# Fitting an antibody Fv to a helical Bacteroidales protein

The helical surface of this conserved domain protein from Bacteroidales poses a mixed chemical problem: aliphatic side chains lie among charged ones, so a binder must cover nonpolar patches without leaving buried polar groups unpaired.

Target sequence: MNNYNKNQELIRKYIRELIDDGLKQMKDYNLSEELYGIWLKYSQQVLEITTKDYNPAILLNYLSVVMSINPQLKPFQKIGICLDYLIGVLRII

Starting Fv: VH: EVQLVQSGAEVKKPGESLRISCKGSGYTSTDYFITWVRQMPGKGLEWMGRIYVKESIINYSPSFQGHVTISADKSISTAYLQWSSLKASDTAMYYCARQDLYDKEPPEYWGQGTLVTVSS VL: DIQMTQSPSSLSASVGDRVTITCRASQSVYFLLNWYQQKPGKAPKLLIYAASNLASGVPSRFSGSGSGTDFTLTISSLQPEDFATYYCQQDDAFTLSTFGQGTKVEIK

Here is the predicted structure of the unmutated complex.
């Protein structure tokens, strides 16, 4: 028996918490670029720490998603795009 | 067992209002989406919009923005699709579907459909 | 907005044939792509999620592949009950979602 399944459960737990936090931010249609930037940095750190040894492509693809976001979108819309990817990650872990 | 039961078929005239419903049972969490999908007679599936029930976050397809209203009452596990003024082109089958936010699989629960007929 | 284009729009095949349906996205959807089956008069049924994962209760003759912009649904040995229309869908929770126009599979 390996600990890999326990690690996947922990990864899911942290990603769920990240999604929950993003949803709270997304509710504010007037969310500032500063608050978005703080959440975004946090989201990248969470993915790096939790998925680096599991599947490093998860973070790389997330960074690609972020870099492709139309900068003219409002911050709450940008978080929505990030959350779509993160929910997708929950489907494959 | 999760089930989605939609309201019955409707026969309406252009300009009338309508609200159809999608009532869920067999679950206690509010961490889910309800998606509305239109299928015009003989045509493909069209994504209309989605509501995240817990936080009432709603996204509309641009094709339906301003024409329909999506809402939910989480206390009775019911989502709604509403028109203030129906058009003949709204004649279609309307499905609701449920996706859990944190489940691995996307929606595997669909309502039976509500046929809406709008004619003069 | 992302456009989802399926090919072919229809096909006719015999029981036992290998059937391939493709879906192309106008921009990358990464792995966020689902496949659905719909039989006449019925609600759609999920077959494949996250590009390549078989949904619960779906026969193993169905498989999905691809990532980014190009995706394929394969039925390895077509059965009579596989007569249906198949749809790909971009699976976005908090942005826009889009279905392909559908591929009708007729059993010869």
């Amino acid at each position: 028996m390996n600990n890999y399944n326990k690690n996947q459960e922990l990864i899911r737990k942290y990603i769920r918490e990240l999604i929950d936090d993003g949803l709270k931010q997304m509710k504010d249609y007037n969310l500032s670029e500063e608050l978005y930037g703080i959440w975004l940095k946090y989201s990248q750190q969470v993915l790096e720490i939790t998925t680096k040894d599991y599947n490093p492509a998860i973070l790389l693809n997330y960074l690609s998603v972020v870099m492709s976001i139309n900068p003219q979108l409002k911050p709450f819309q940008k978080i929505g795009i990030c959350l779509d990817y993160l929910i997708g990650v929950l489907r494959i872990i | 067992e999760v089930q989605l039961v939609q309201s019955g078929a409707e026969v309406k005239k252009p300009g009338e209002s309508l609200r159809i419903s999608c009532k869920g049972s067999g679950y206690t969490s509010t961490d889910y989406f309800i998606t509305w999908v239109r299928q015009m007679p003989g045509k493909g599936l069209e994504w209309m919009g989605r509501i995240y029930v817990k936080e009432s976050i709603i996204n509309y397809s641009p094709s339906f923005q301003g024409h329909v209203t999506i809402s939910a009452d989480k206390s009775i596990s019911t989502a709604y699709l509403q028109w203030s003024s129906l058009k003949a082109s709204d004649t279609a089958m309307y499905y609701c579907a449920r996706q859990d936010l944190y489940d691995k699989e996307p929606p595997e629960y669909w309502g039976q459909g509500t046929l809406v007929t709008v004619s003069s | 907005d992302i456009q989802m284009t399926q090919s072919p729009s229809s096909l006719s095949a015999s029981v036992g044939d290998r059937v391939t349906i493709t879906c192309r996205a106008s921009q990358s959807v990464y792995f966020l792509l689902n496949w659905y089956q719909q039989k006449p008069g019925k609600a759609p049924k999920l077959l494949i999620y996250a590009a390549s994962n078989l949904a619960s209760g779906v026969p193993s003759r169905f498989s999905g592949s691809g990532s980014g912009t190009d995706f394929t649904l394969t039925i390895s040995s077509l059965q009579p009950e596989d007569f249906a229309t198949y749809y790909c869908q971009q699976d976005d929770a908090f942005t826009l979602s889009t279905f392909g126009q559908g591929t009708k599979v007729e059993i010869k």

Residues are numbered sequentially along each chain. All structures are computed, and every outcome rests on a model's scoring of the interface, untested by experiment. Each variant is made from, and compared with, the best design so far, called the baseline.

## The loops along the target's C-terminal helix

The first variant swaps VH aspartate 103 to glutamine and VL phenylalanine 31 to valine, and predicted affinity falls sharply. In the baseline, the VH Asp103 backbone hydrogen-bonds to target Arg91, while VL Phe31 covers target Tyr85, Gly88, Val89 and Ile92. Valine may be too small for that patch, but the variant cannot be placed reliably, and neither swap can be singled out.

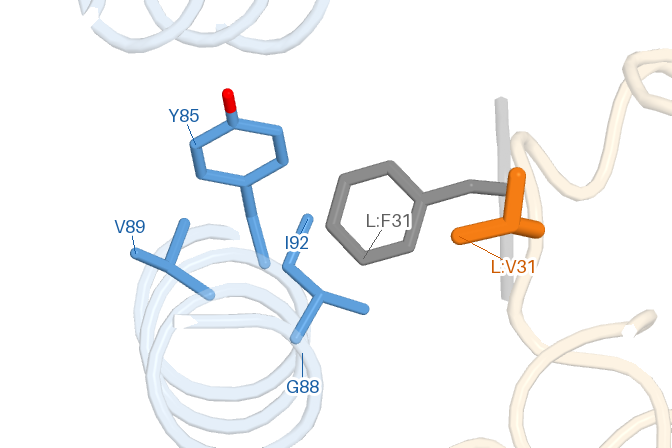
VL phenylalanine 31 (gray) to valine (orange) is shown with target Tyr85, Gly88, Val89 and Ile92 (blue). These views use one predicted model apiece and draw its polar contacts as dashes; the text follows the consensus of the predictions, so the two can differ.

With VL tyrosine 30 to arginine and VL phenylalanine 94 to leucine, the Fv is predicted to bind far worse. VL Tyr30 ordinarily hydrogen-bonds to target Ser64 and the Val65 backbone, and VL Phe94 nests among target Leu23, Met26, Gly80, Leu83 and Ile87. Losing either ring could loosen the fit, although no dependable structure emerges to show this.

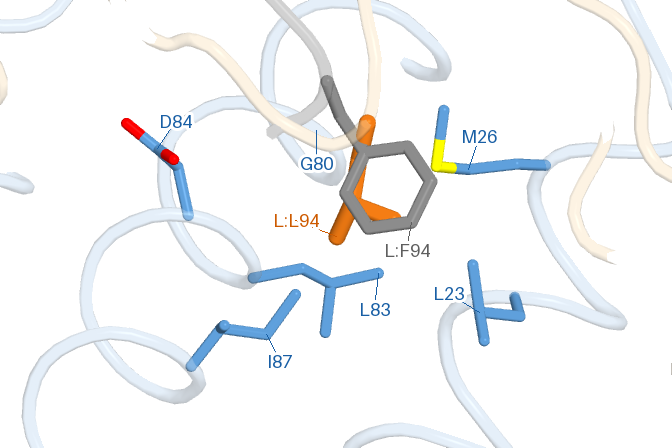
VL phenylalanine 94 to leucine is shown with target Leu23, Met26, Leu83 and Ile87.

Swapping VH aspartate 100 to asparagine and VH tyrosine 102 to arginine weakens predicted binding. VH Asn100 only grazes target Arg91, losing a backbone hydrogen bond. VH Arg102 turns the tyrosine's hydrogen bond with target Asp20 into a salt bridge and adds a backbone bond to target Arg16, but gives up packing on target Ile19. The new bonds apparently do not repay the losses.

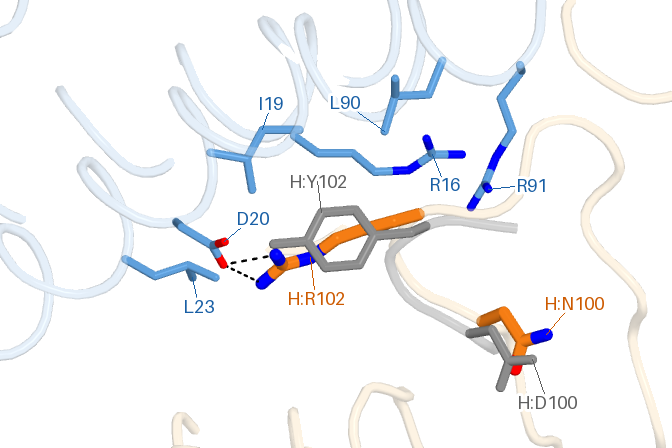
VH tyrosine 102 to arginine and aspartate 100 to asparagine appear with target Arg16, Ile19, Asp20 and Arg91.

A variant combining VL alanine 93 to leucine and VL leucine 96 to proline is superior by the score and becomes the baseline. VL Leu93 keeps the backbone bond to target Asp84 and now reaches target Ile87. VL residue 96 makes no lasting target contact in either form. Elsewhere, VL Tyr30 gains contact with target Asn61, and VH Leu101 loses its backbone bond to target Arg91. Added nonpolar packing may explain the gain, as may a loop stiffened by proline.

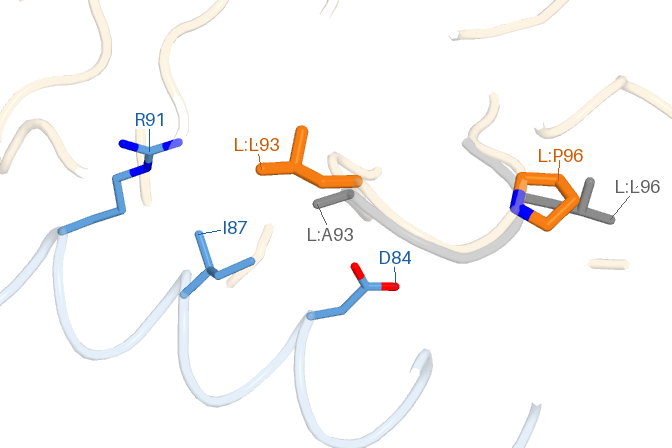
VL alanine 93 to leucine and leucine 96 to proline appear with target Asp84, Ile87 and Arg91.

## CDR-H3 and the edges of the site

VH tyrosine 102 to phenylalanine, paired with VL tyrosine 30 to glutamate, makes predicted binding much weaker. Phenylalanine lacks the hydroxyl that bonds to target Asp20, and glutamate puts a charge where a ring lay against target Asn61, Ser64 and Val65. Either could matter, but the new contacts are too uncertain to interpret.

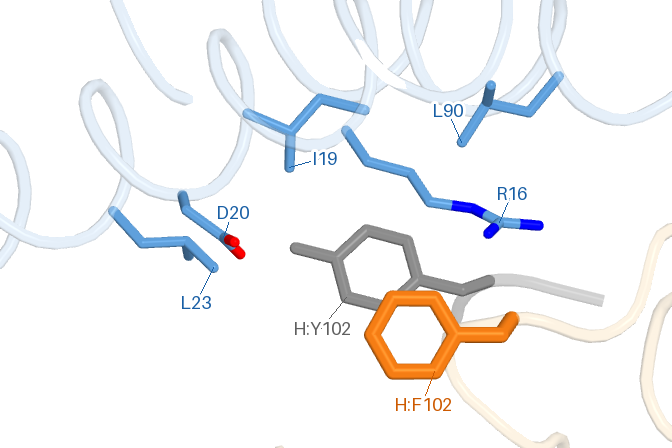
VH tyrosine 102 to phenylalanine is overlaid on the baseline pose, near target Arg16, Ile19 and Asp20.

Swapping VH glutamate 55 to aspartate and VH leucine 101 to tyrosine gives a far inferior score. In the baseline, VH Glu55 forms a salt bridge with target Lys27, and VH Leu101 rests on target Ile87. The shorter acid may fall short, or the ring may crowd its neighbours; without a trustworthy model of the complex, both remain conjecture.

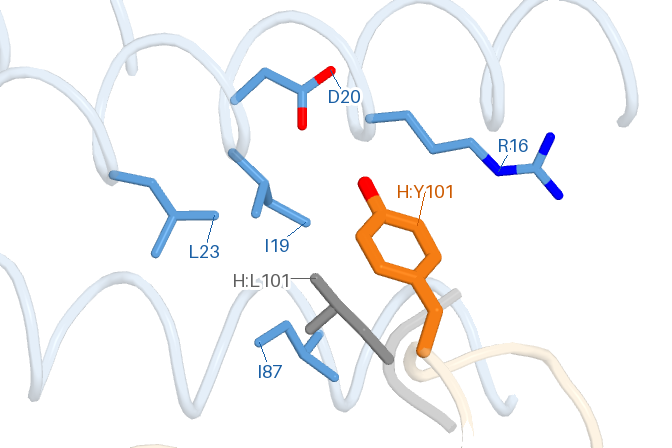
VH leucine 101 to tyrosine is overlaid on the baseline pose, near target Ile19, Leu23 and Ile87.

VH lysine 104 to glycine with VL asparagine 53 to leucine leaves predicted affinity about level, and neither swap is kept. Glycine removes a positive charge near target Arg12, but gives up packing on target Arg91 and a hydrogen bond to the target Ile93 backbone. VL Leu53 settles against target Ile92, which asparagine only brushes. These gains and losses may cancel.

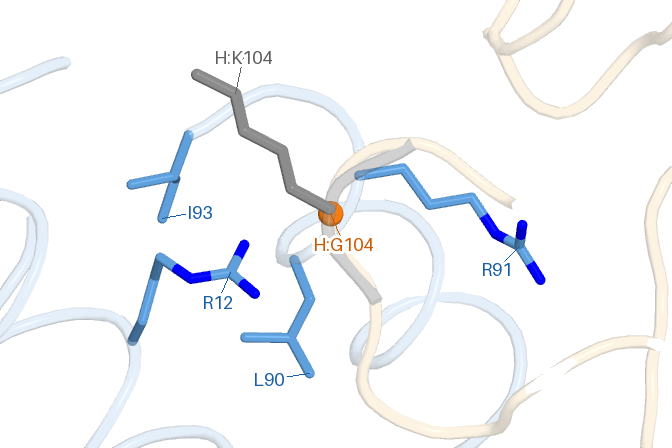
VH lysine 104 to glycine is shown with target Arg12, Leu90, Arg91 and Ile93.

## The VL contact surface

When VL tyrosine 30 to valine accompanies VL phenylalanine 31 to tryptophan, predicted affinity falls. VL Trp31 preserves the phenylalanine's contacts and adds a hydrogen bond to the target Tyr85 backbone. VL Val30, however, meets target Tyr85 in place of Asn61, Ser64 and Val65, and VL Tyr49 leaves target Arg91. The lost hydrogen bonds of VL Tyr30 are a plausible cost.

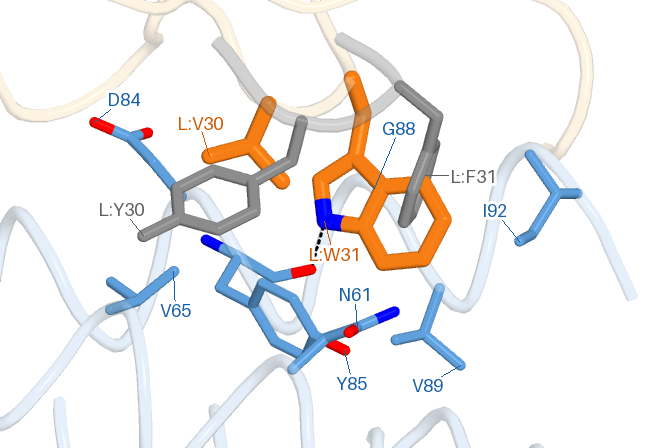
VL phenylalanine 31 to tryptophan and tyrosine 30 to valine appear with target Val65, Tyr85, Gly88 and Ile92.

The variant carrying VL tyrosine 49 to glutamine and VL aspartate 92 to glutamate is predicted to bind worse. VL Gln49 still lies against target Arg91, VL Glu92 still holds a negative charge beside target Asp84, and VL Asn53 gains a bond to the target Arg91 backbone. These contacts do not readily explain the decline.

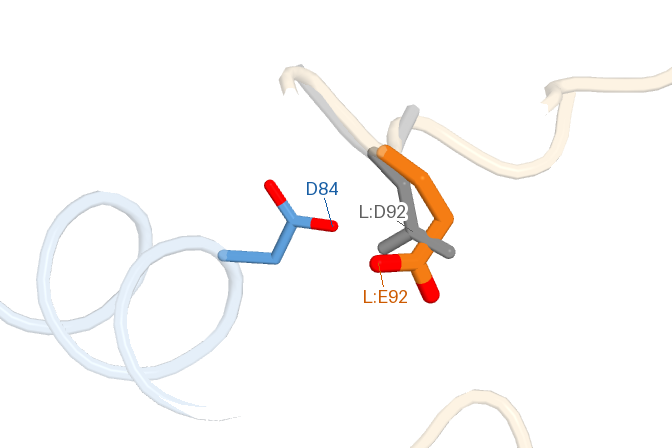
VL aspartate 92 to glutamate is shown beside target Asp84.

After the swaps VL leucine 32 to isoleucine and VL tyrosine 49 to arginine, predicted affinity drops steeply. VL Ile32 sits more firmly on target Gly88 than leucine does, VH Leu101 regains its bond to target Arg91, and VH Lys104 adds packing on target Ile93. Yet VL Arg49 has no stable target contact. It may be repelled by target Arg91, which the tyrosine lay against.

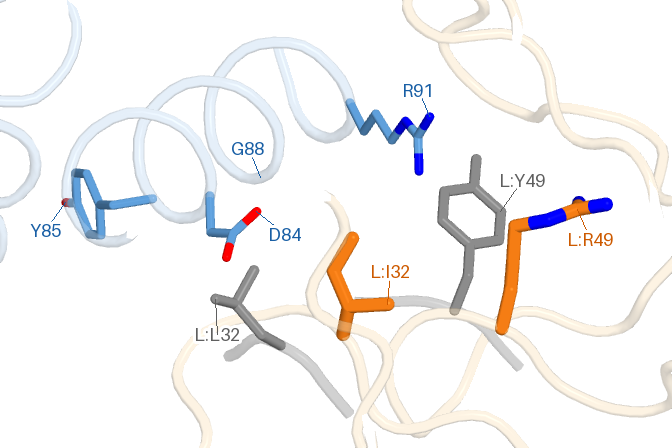
VL leucine 32 to isoleucine and tyrosine 49 to arginine appear with target Gly88 and Arg91.

VH lysine 104 to tyrosine together with VL phenylalanine 94 to tyrosine is far inferior by the score. No reliable binding geometry results. Because VH Lys104 can give way to glycine in a roughly neutral variant, suspicion falls on added bulk near target Arg91, or on a hydroxyl entering the nonpolar pocket around target Leu23 and Leu83.

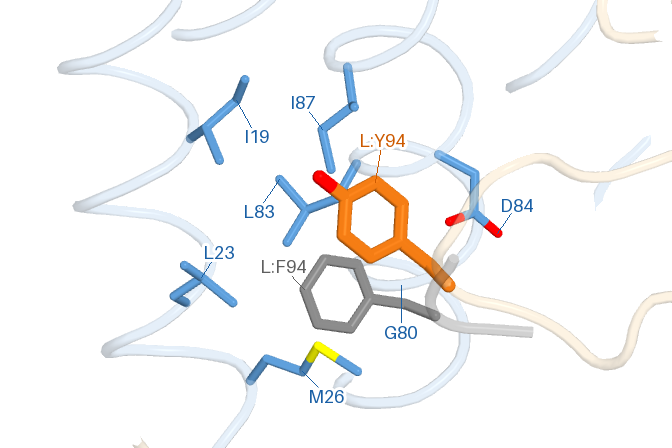
VL phenylalanine 94 to tyrosine is overlaid on the baseline pose, among target Leu23, Met26, Leu83 and Ile87.

Pairing VL tyrosine 30 to valine with VL phenylalanine 31 to isoleucine yields weaker predicted binding. VL Val30 touches target Val65 and Tyr85 but lacks the tyrosine's hydrogen bonds. VL Ile31 keeps target Tyr85 and Gly88 while losing Val89 and Ile92, and VL Tyr49 again parts from target Arg91. The branched side chains seem too short to replace the rings.

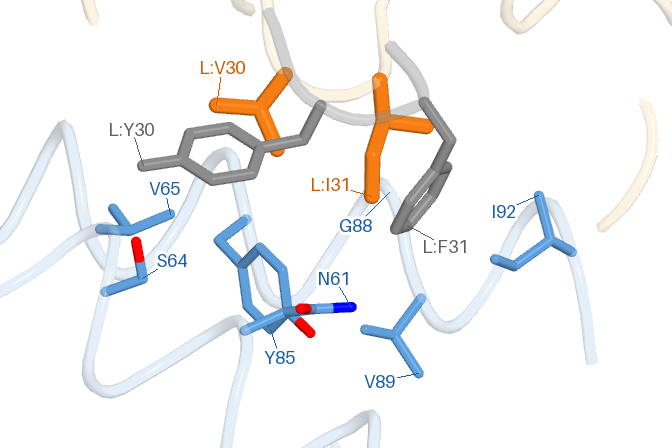
VL phenylalanine 31 to isoleucine and tyrosine 30 to valine appear with target Ser64, Val65, Tyr85 and Val89.

## CDR-L3 and CDR-H3

With VL aspartate 92 to phenylalanine and VL leucine 93 to tyrosine, predicted affinity rises, and both swaps enter the baseline. VL Phe92 contacts target Asp84 without the former like charge. VL Tyr93 retains the contacts with target Asp84 and Ile87 and adds a hydrogen bond to target Arg91. VH Leu101 also recovers its bond to that arginine, while VH Tyr102 loses target Leu90. Charge relief and the added bonds may both contribute.

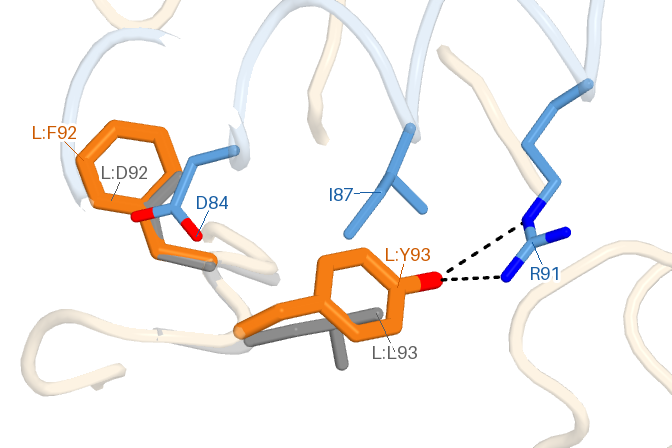
VL leucine 93 to tyrosine and aspartate 92 to phenylalanine appear with target Asp84, Ile87 and Arg91.

Swapping VH leucine 101 to glutamine and VL tyrosine 93 to phenylalanine gives a variant predicted to bind worse. VH Gln101 keeps the leucine's contacts but sets a polar side chain against target Ile87. VL Phe93 loses the hydrogen bond to target Arg91, and VL Tyr30 loses its bonds to target Ser64 and Val65. Any of these changes could be responsible.

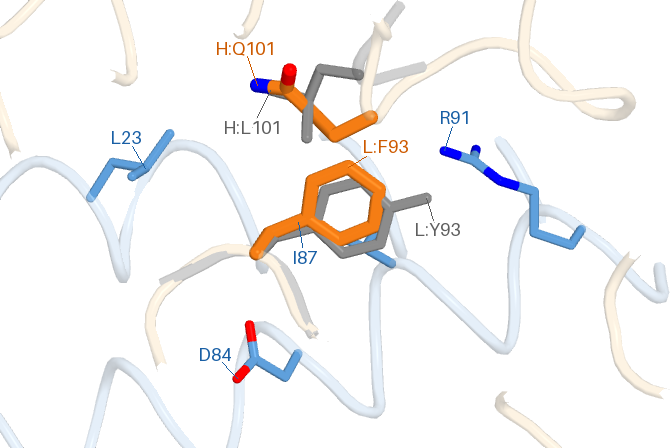
VH leucine 101 to glutamine and VL tyrosine 93 to phenylalanine appear with target Asp84, Ile87 and Arg91.

VH tyrosine 102 to arginine with VL phenylalanine 92 to valine leaves predicted binding essentially unchanged, so the baseline stands. VH Arg102 again replaces a hydrogen bond to target Asp20 with a salt bridge and adds a backbone bond to target Arg16. VL Val92 maintains contact with target Asp84. This hints that VH Asn100 was the liability in the earlier VH Arg102 variant, though the backgrounds differ.

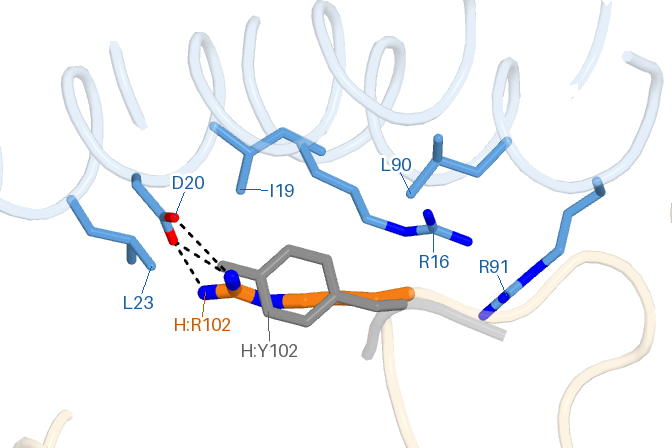
VH tyrosine 102 to arginine is shown with target Arg16, Ile19 and Asp20.

## The whole interface

The best design overall carries VL Phe92, Tyr93 and Pro96 with an unchanged VH. It is predicted to bind far better than the start, through a confidently modelled interface.

Final Fv: VH: EVQLVQSGAEVKKPGESLRISCKGSGYTSTDYFITWVRQMPGKGLEWMGRIYVKESIINYSPSFQGHVTISADKSISTAYLQWSSLKASDTAMYYCARQDLYDKEPPEYWGQGTLVTVSS VL: DIQMTQSPSSLSASVGDRVTITCRASQSVYFLLNWYQQKPGKAPKLLIYAASNLASGVPSRFSGSGSGTDFTLTISSLQPEDFATYYCQQDFYFTPSTFGQGTKVEIK

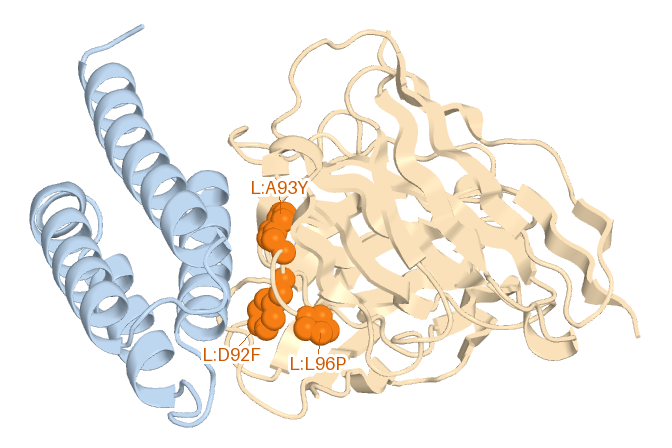
The final complex shows the target in pale blue and the Fv in pale orange, with side chains that differ from the start as orange spheres.

The predictions favor aromatic coverage of the target helices: VL Phe94 in the pocket around target Leu23 and Leu83, VL Phe31 over target Gly88, and VL Tyr30 bonding to target Ser64 and Val65. Target Arg91 is best met by VL Tyr49, VL Tyr93 and the CDR-H3 backbone, and target Asp84 by the CDR-L3 backbone and VL Thr95, with an uncharged residue at VL 92. On VH, the favored pattern is Glu55 opposite target Lys27, Leu101 on target Ile87, and a hydrogen-bond donor at 102 for target Asp20.

The predictions disfavor small aliphatic replacements for the VL rings, an acid beside target Asp84, a positive charge at VL 49, and tyrosine at VL 94 or VH 101. Because the swaps all come in pairs, each preference for a single position remains an inference.